# Reading an Antibody Interface on a DUF5655 Domain

An arginine on a helix of the target sat where both chains of the antibody could reach it. Its long side chain carried a positive charge, and leucine, valine and alanine lay close by. Any binder here had to satisfy a charge and cover a greasy surface at once.

The target was a DUF5655 domain-containing protein, and the binder was an antibody Fv, a heavy-chain variable domain paired with a light-chain one. Every structure and outcome below was computed by a structural model, not measured; the effects are likely but unverified.

Target sequence: MSEELSDFFALPPFKADEALVKLRRDLRELKPLAEKGTGELVRFEWKGLPVIELSLQAGDKPALAVSLAKKPSQRPDWLKQTLSSSADVRKWLDELKRSLKRWDDED

Starting antibody, heavy chain then light chain: VH: EVQLVESGGGLVQPGRSLRLSCAASGFTFGDYSMHWVRQVPGKGLEWVSGILDFSDYTGYVKSVKGRFTISRDNAKNSLYLQMNSLRAEDTALYYCVKIDFWAVRDDDFGSWGQGTLVTVSS VL: DIQMTQSPSTLSASVGDRVTITCRASQSDYSGLAWYQQKPGKAPKFLIYKDSDLQRGTPSRFSGSGDGTEFSLTISSLQPDDFATYYCLEDGEPYLTFGQGTKVEIK

A model of the two together, with the target as the first chain:
Amino acid sequence: MSEELSDFFALPPFKADEALVKLRRDLRELKPLAEKGTGELVRFEWKGLPVIELSLQAGDKPALAVSLAKKPSQRPDWLKQTLSSSADVRKWLDELKRSLKRWDDED
Amino acid sequence: EVQLVESGGGLVQPGRSLRLSCAASGFTFGDYSMHWVRQVPGKGLEWVSGILDFSDYTGYVKSVKGRFTISRDNAKNSLYLQMNSLRAEDTALYYCVKIDFWAVRDDDFGSWGQGTLVTVSS
Amino acid sequence: DIQMTQSPSTLSASVGDRVTITCRASQSDYSGLAWYQQKPGKAPKFLIYKDSDLQRGTPSRFSGSGDGTEFSLTISSLQPDDFATYYCLEDGEPYLTFGQGTKVEIK
């Protein structure tokens, strides 16, 4: 029965809405990030400056739309990406953690 | 002080059932993926089953699929493994393992329990 | 099937030696590779994750590296507490794939 074989050798489908819920929980653990605002656009600030924006992206294939500030500022230059797999999320989180370390060192 | 305490192991005859439990404390249980990993004494480790923290996905190694069922109860901070139709090759020390699925947290990738022994013998 | 192949199977060394254990896999860079230590009668303990990041409590004499298919764990100066079996682990969603282990024994 081939359909049950997928549990070990196939990746689960990427469910962007579930991934967004988990990503928000995980980001709340990364000091000094603070979640701000309400509504469908999820925002995080670093020491009062906007650095992260997250939302669900509509289209043929659901994905996360993410923006990461190049440098903390009131109106930052944004690095924008679309995340469509757990591997994409892991890679983006690595970049975020490098940015958090760099910003802390430069402060 | 993360603690993962497995229980429910024992000696059983082939074809019987056991239910393993893992009581967790010292961390936010619902934020971690959880796994059962087994080890035959003197041998290496084998992943048995996993359950994600953020979806309803569960996975099983081929040899236990259809016989074992993993589940979790986040309100009770507990992980379970229902083991049906046990075979001699299921004899092993069963570990409960927590893992930060996206490896987000600094220096805290995961932890292991001490294990509970399952012996399947005539 | 994805397999993790460790070498050597057994390594004899003296206190103070530099030891290197290797692990070969066909895997995505996005999964990352972990190393853990196990002593007889004890539960495993994570040492390194994401190829080179130290788990809390891992001494700085441990280091890891990898190029996506070839990975290594190095102990810069072997201590008496380091005689144990070491395993590599590939974290592929949602499953785990283990190497067969390398036993580090006193010479």

Residues are numbered sequentially along each chain, so antibody positions may differ from standard schemes.

The arginine was target R90. In the starting design, heavy-chain F101 made a backbone H-bond to it, heavy-chain W102 packed on it, and light-chain D91 formed a salt bridge with it. Around it the site mixed basic residues (K15, K22, R25, K97), acidic ones (E18, D26, E29, D94) and apolar ones (L23, A87, V89, L93). A loop holding P12, P13 and F14 lay to one side. The starting design was the first baseline. Each step below was compared with the baseline of the moment, which changed only when a variant was predicted to be better.

## CDR-H2 and CDR-L3 beside the N-terminal segment

The first step took the heavy-chain variant Y to V at position 57, in CDR-H2; its affinity was predicted to be lower than the baseline's. Y57 had packed on target P12. The model did not place the valine variant with confidence, so its new contacts could not be read. A likely reason is size: valine is smaller than tyrosine and has no ring to lay against the proline. The baseline stayed as it was.

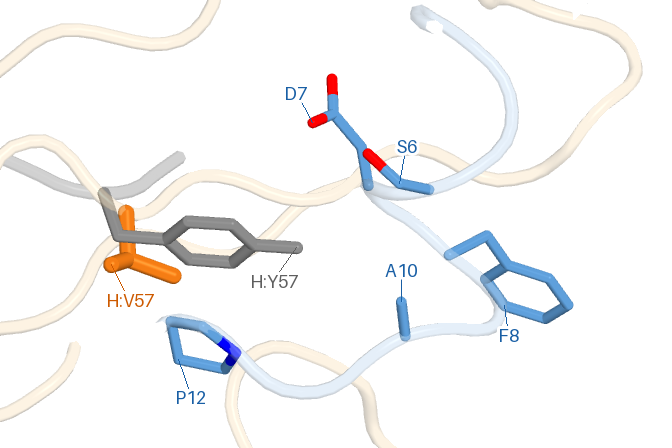
Heavy-chain Y to V at position 57, with the old side chain in gray, the new one in orange and target residues S6, D7, F8, A10 and P12 in blue; the variant is laid onto the earlier design's pose. Dashes in these pictures mark polar contacts in a single prediction; the description keeps to bonds found in a majority of the models.

Following the light-chain substitution Y to W at position 95, in CDR-L3, the target was predicted to be bound far worse than by the baseline. Y95 had packed on target F8, one aromatic ring against another. Tryptophan is aromatic too, so loss of aromaticity cannot be the explanation; its greater bulk may have been hard to fit. No reliable pose came back to test that idea, and the baseline was kept.

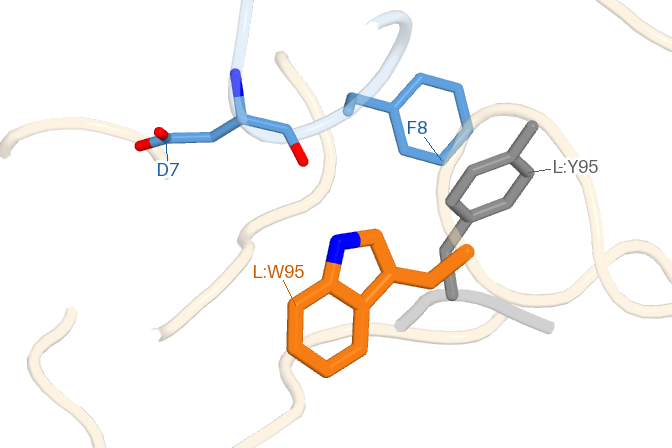
Light-chain Y to W at position 95, laid onto the earlier design's pose, with target residues D7 and F8.

## CDR-H3 across the helices

The binder was next altered by two heavy-chain substitutions in CDR-H3, F to V at position 101 and W to Q at position 102. Its grip on the target was predicted to be greatly loosened. F101 had packed on target K22 and S86, with its backbone H-bonded to R90. W102 had covered more: A19, K22, L23, V89, R90 and L93. Both aromatic side chains were replaced by smaller ones, which probably cost much of that packing. The step could not say which change mattered more, and the baseline did not move.

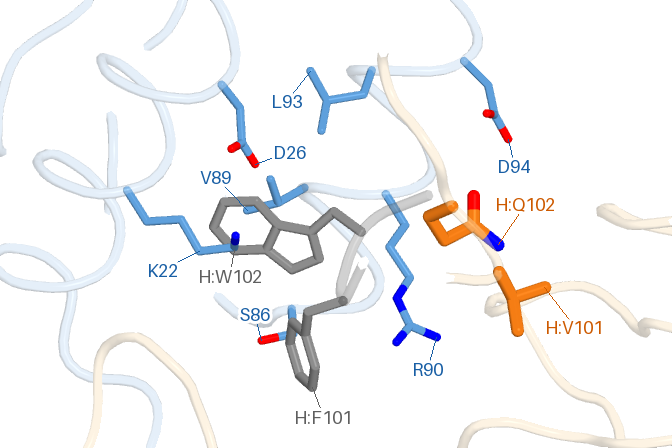
Heavy-chain F to V at position 101 and W to Q at position 102, laid onto the earlier design's pose, with target residues K22, D26, S86, V89, R90, L93 and D94.

The heavy-chain variant R to H at position 105, also in CDR-H3, was then scored against the target: a large predicted loss in affinity. R105 had formed a salt bridge with target D26. Histidine is shorter and mostly uncharged at neutral pH, so it was probably a poor replacement in that pairing. The variant's own placement was too uncertain to show what the histidine did instead. The baseline remained.

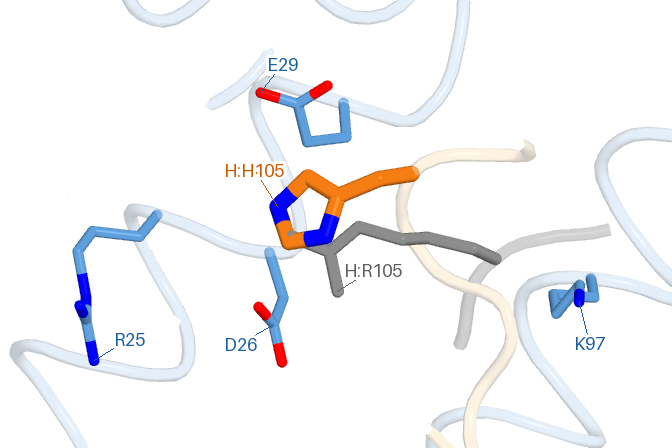
Heavy-chain R to H at position 105, laid onto the earlier design's pose, with target residues R25, D26, E29 and K97.

As a result of the heavy-chain substitution W to R at position 102, affinity toward the target was predicted to be lost by a wide margin. This step changed the tryptophan alone. Arginine is long but lacks the broad aromatic surface that had lain across A19, L23, V89 and L93 of the target, and that loss is the likeliest reason. Again the model settled on no trustworthy pose, and the baseline carried on.

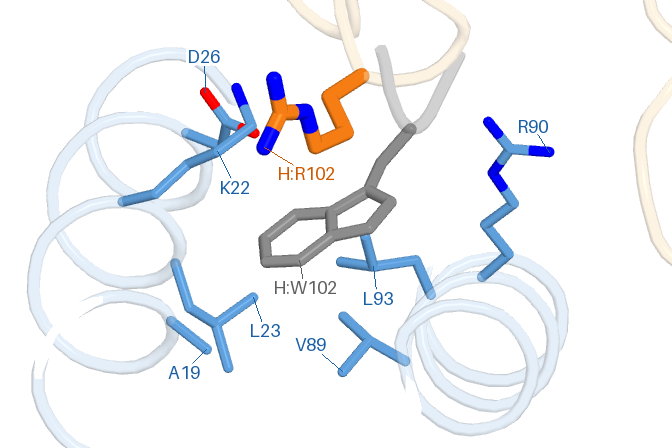
Heavy-chain W to R at position 102, laid onto the earlier design's pose, with target residues A19, K22, L23, D26, V89, R90 and L93.

The next step paired heavy-chain W to Y at position 102 with light-chain L to S at position 54, in CDR-L2. My read on the pair was a probable large loss in affinity. W102 had its wide set of helix contacts, while light-chain L54 had no steady contact with the target. Tyrosine keeps an aromatic ring but is smaller than tryptophan, so less of the surface may have been covered. With two changes made together, the blame could not yet be assigned. The baseline was unchanged.

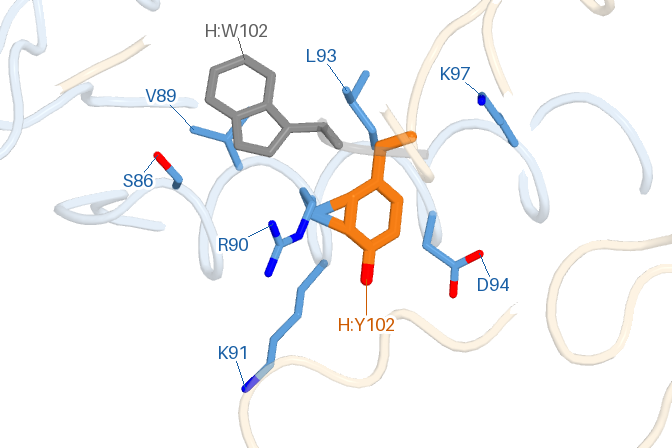
Heavy-chain W to Y at position 102, with target residues S86, V89, R90, K91, L93, D94 and K97.

The variant with heavy-chain W to Y at position 102 alone followed, and its affinity was predicted to be much lower than the baseline's. This separated the previous pair: the tyrosine was enough for a large predicted loss by itself, whereas the effect of the light-chain serine remained unknown. The contacts at stake were the same, and the smaller ring remains the simplest explanation. The tryptophan stayed in the baseline.

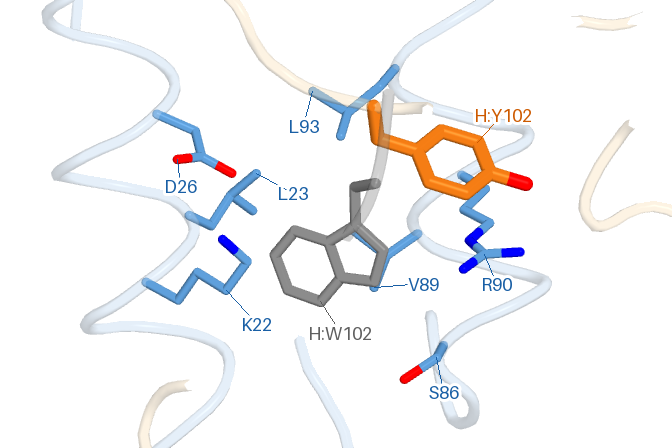
Heavy-chain W to Y at position 102, laid onto the earlier design's pose, with target residues K22, L23, D26, S86, V89, R90 and L93.

Following two heavy-chain substitutions, D to E at position 31 in CDR-H1 and V to T at position 104 in CDR-H3, the target was predicted to be bound far worse than by the baseline. D31 had formed a salt bridge with target R25 while lying near the like charge of E29. V104 had packed on D26, L30 and L93, with its backbone H-bonded to K97. Glutamate keeps the charge but is longer; threonine is close to valine in size but more polar. Either change, or both, could have been responsible. Neither entered the baseline.

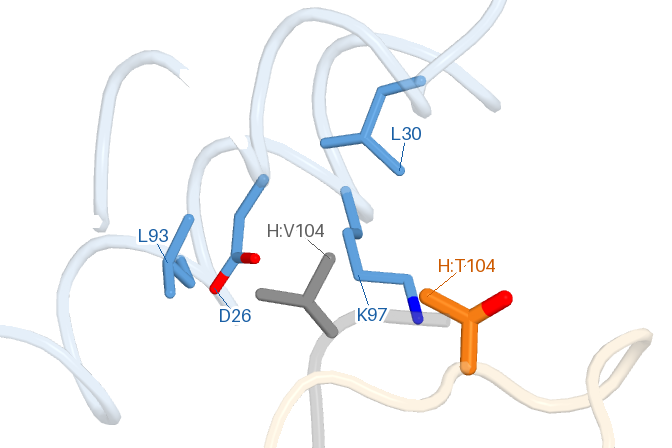
Heavy-chain V to T at position 104, laid onto the earlier design's pose, with target residues D26, L30, L93 and K97.

The binder was then altered by I to S at heavy-chain position 99, near the start of CDR-H3. Its grip was predicted to be greatly loosened. I99 had no steady contact with the target, so the interface does not explain the result. Perhaps the apolar side chain helped to support the loop from within the antibody, but that is only a guess. The baseline kept its isoleucine.

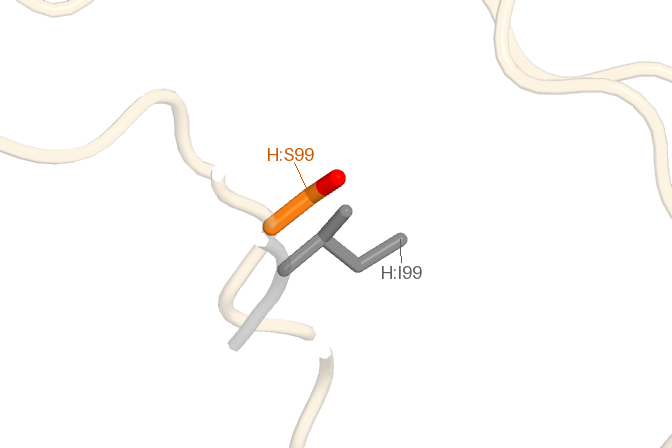
Heavy-chain I to S at position 99, where no target residue is close enough to be drawn.

## CDR-H2 and CDR-L2

The heavy-chain variant F to D at position 54, in CDR-H2, was scored against the target: a predicted loss in affinity, plain rather than large. F54 had packed on target E18 and K22. Aspartate is small and charged, and probably could not replace the ring's packing surface. Its actual contacts were not resolved with confidence. The baseline held.

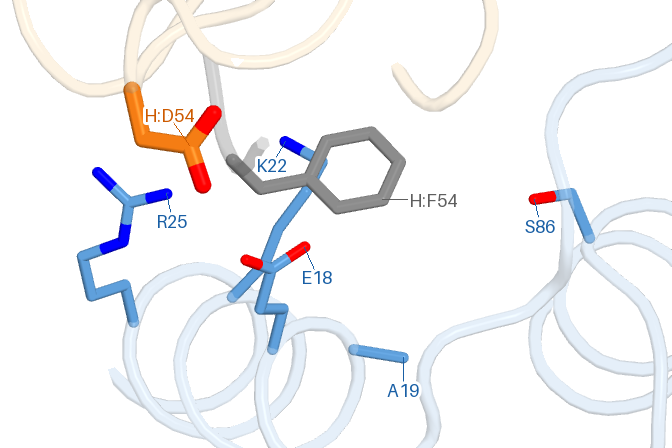
Heavy-chain F to D at position 54, laid onto the earlier design's pose, with target residues E18, A19, K22, R25 and S86.

As a result of the light-chain substitution D to A at position 51, in CDR-L2, affinity toward the target was predicted to be gained. Neither side chain had a steady contact with the target. Elsewhere, heavy-chain D56 came close to the like charge of E18, and light-chain E93 stopped packing on L11. Neither shift looks helpful, so the contacts leave the gain unexplained. The variant became the new baseline, and light-chain A51 was carried forward.

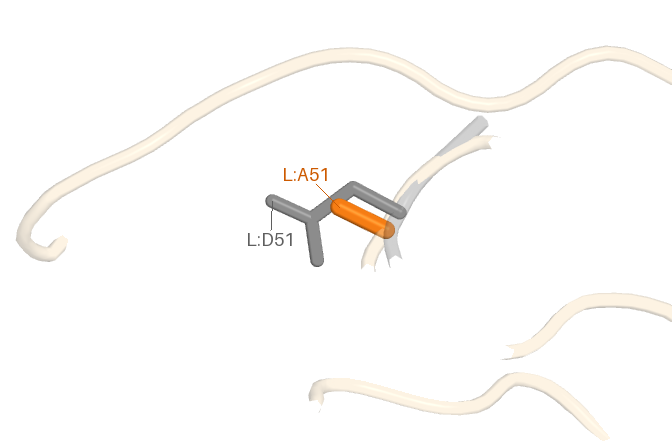
Light-chain D to A at position 51, where no target residue is close enough to be drawn.

My read on heavy-chain S to A at position 55, in CDR-H2, was a probable loss in affinity. In the baseline, S55 had H-bonded to target E18. Alanine has no hydroxyl and could not make that bond, which may account for the loss. Heavy-chain Y57 gained side-chain H-bonds to the backbone of P13 and K15 and packed on K15, but V104 no longer packed on L93. The new baseline stood.

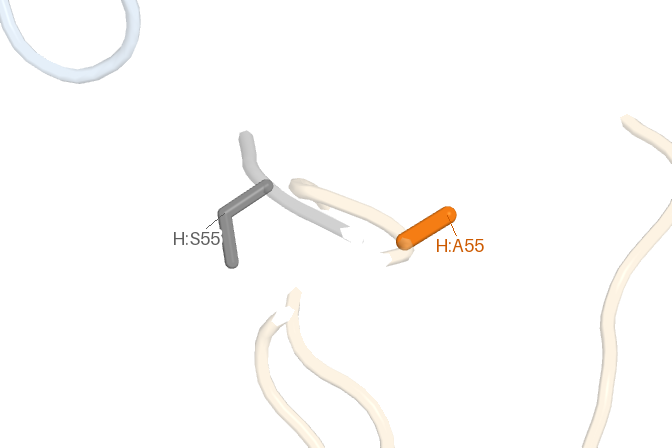
Heavy-chain S to A at position 55, with the old binder laid onto the new pose and no target residue close enough to be drawn.

## CDR-H2 with CDR-L3 and CDR-H3

The next variant joined heavy-chain Y to F at position 57 with light-chain P to L at position 94, in CDR-L3; its affinity was predicted to be lower than the baseline's. The binder settled in a different pose. Y57 had packed on target P12, while F57 packed on L30 and K31. Light-chain P94 had only grazed A10, L11 and P12; L94 packed on E29 and made a backbone H-bond to it. With the whole pose altered, the loss could not be traced to either substitution. Both were set aside.

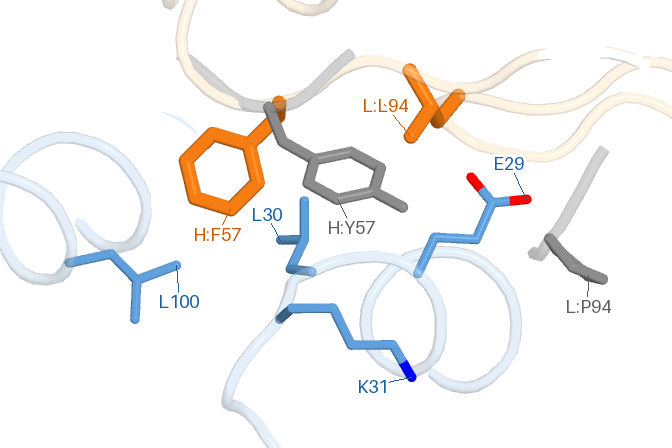
Heavy-chain Y to F at position 57 and light-chain P to L at position 94, with the old binder laid onto the new pose and target residues E29, L30, K31 and L100.

Following two heavy-chain substitutions, D to E at position 53 in CDR-H2 and F to Y at position 101 in CDR-H3, the target was predicted to be bound better than by the baseline. D53 had packed on K22 and formed salt bridges with K22 and R25; E53 instead packed on S86 and H-bonded to it. Y101 packed on A87 and R90 and kept the backbone H-bond to R90. The pose shifted, bringing F54 onto F14 and into a backbone H-bond with K15, and D31 onto K22. Several like-charge approaches also disappeared, which may have helped. The two changes were not separated, and both joined the baseline.

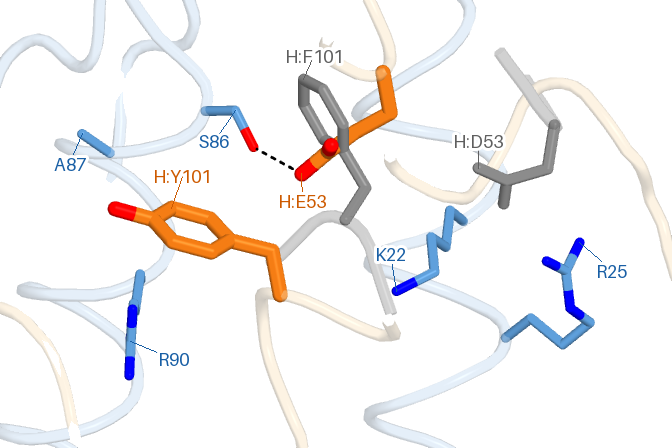
Heavy-chain D to E at position 53 and F to Y at position 101, with target residues K22, R25, S86, A87 and R90.

The binder was altered by L to N at heavy-chain position 52, in CDR-H2. Its grip was predicted to be loosened. L52 had no steady target contact, and N52 only brushed E18. As the pose shifted, E53 left S86 for a salt bridge with K22, R105 gained one with D26, and F54 lost its packing on F14. The lost packing may have outweighed the added charge pairs. The baseline kept its leucine.

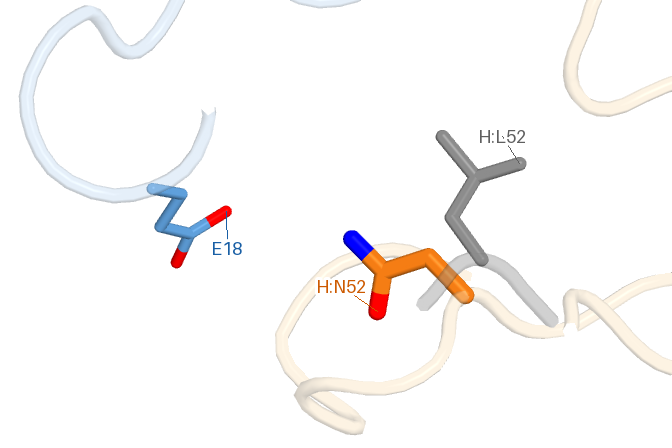
Heavy-chain L to N at position 52, with the old binder laid onto the new pose and target residue E18.

## CDR-L1, CDR-H2 and CDR-H3 around the central arginine

The light-chain variant S to D at position 31, in CDR-L1, was scored against the target: about the same predicted affinity. S31 had lightly touched R90; D31 made an H-bond to it through its backbone, not its new acidic group. Heavy-chain Y32 began to pack on K22, but heavy-chain Y101 lost its own backbone H-bond to R90. These exchanges may have roughly cancelled. The baseline kept the serine.

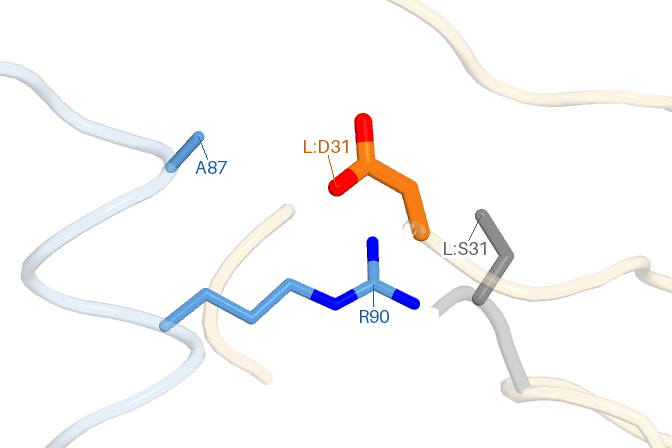
Light-chain S to D at position 31, with target residues A87 and R90.

As a result of two heavy-chain substitutions, S to D at position 55 in CDR-H2 and F to Y at position 109 in CDR-H3, affinity toward the target was predicted to be gained. S55 had lightly touched P12, P13 and K15. D55 packed on F14, and its side chain H-bonded to the backbone of S86, a plausible source of the gain. Position 109 had no steady target contact before or after, but its contribution was not tested alone. Heavy-chain D31 gained a backbone H-bond to K22, while light-chain K50 lost its salt bridge with D94. Both substitutions entered the baseline.

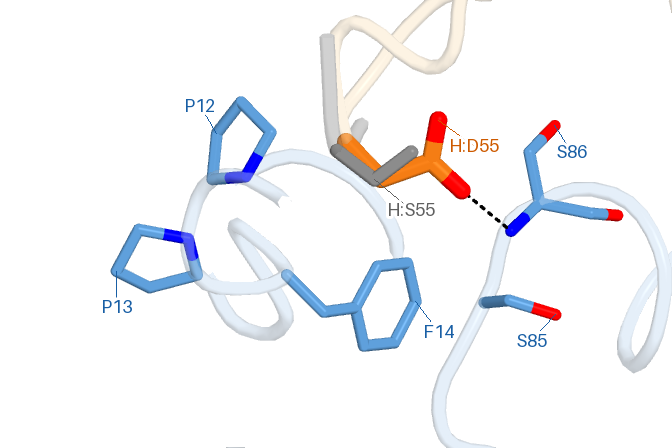
Heavy-chain S to D at position 55, with target residues P12, P13, F14, S85 and S86.

My read on heavy-chain V to K at position 104, in CDR-H3, was a probable large loss in affinity. V104 had packed on D26, L30 and L93; K104 packed on D26 and E29 instead. Although lysine found acidic neighbours, its charge probably suited the apolar patch poorly. The pose shifted, and E53 gained a salt bridge with R90, but W102 lost its packing on A19 and D55 lost its packing on F14. The baseline was left intact.

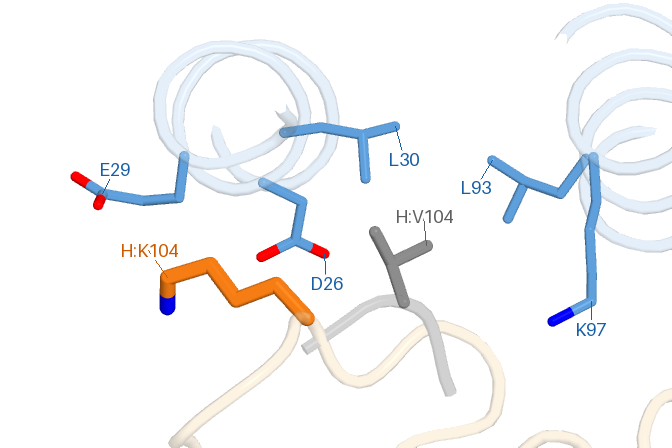
Heavy-chain V to K at position 104, with target residues D26, E29, L30, L93 and K97.

## The final interface

The best design was therefore the one carrying light-chain A51 and heavy-chain E53, D55, Y101 and Y109. It was predicted to bind far better than the starting antibody.

Final antibody, heavy chain then light chain: VH: EVQLVESGGGLVQPGRSLRLSCAASGFTFGDYSMHWVRQVPGKGLEWVSGILEFDDYTGYVKSVKGRFTISRDNAKNSLYLQMNSLRAEDTALYYCVKIDYWAVRDDDYGSWGQGTLVTVSS VL: DIQMTQSPSTLSASVGDRVTITCRASQSDYSGLAWYQQKPGKAPKFLIYKASDLQRGTPSRFSGSGDGTEFSLTISSLQPDDFATYYCLEDGEPYLTFGQGTKVEIK

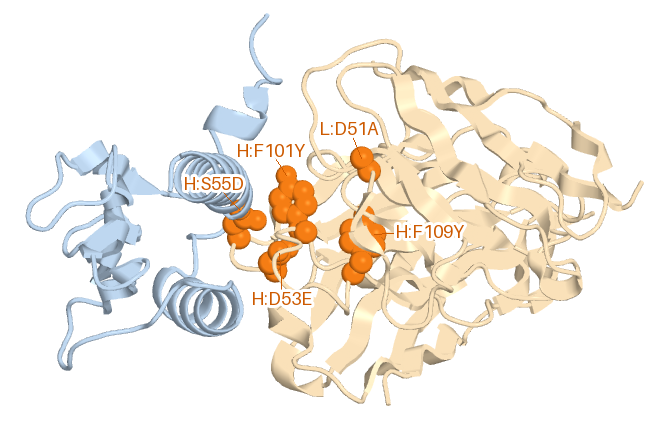
The whole final complex, with the target in pale blue, the binder in pale orange and the side chains that differ from the start as orange spheres.

## What this target wants from a binder

The predictions favor a heavy-chain core built on W102. Glutamine, arginine and tyrosine there all came with large predicted losses, though glutamine was tried only beside another change. The site seems to want tryptophan's full surface across A19, L23, V89 and L93. V104 should stay small and apolar: lysine alone was far worse, and threonine was far worse in a pair. R105 should keep its positive charge near D26 and E29.

In CDR-H2, an aromatic residue at position 54 and a hydrogen-bonding side chain at position 55 were favored. Aspartate at 55 looked promising, though it arrived with Y109. Glutamate at 53 and tyrosine at 101 were favored only as a pair. Tyrosine remained the best choice seen at position 57, but phenylalanine was never tested there alone.

On the light chain, Y95 was best left as it was, alanine was favored at position 51, and position 31 accepted serine or aspartate about equally. The main things to avoid are trimming the central aromatic surface, placing charge in the apolar patch by L30 and L93, and assuming that residues without target contacts are free to change. Heavy-chain I99 and L52 touched little or nothing, yet a polar replacement at either was predicted to weaken binding.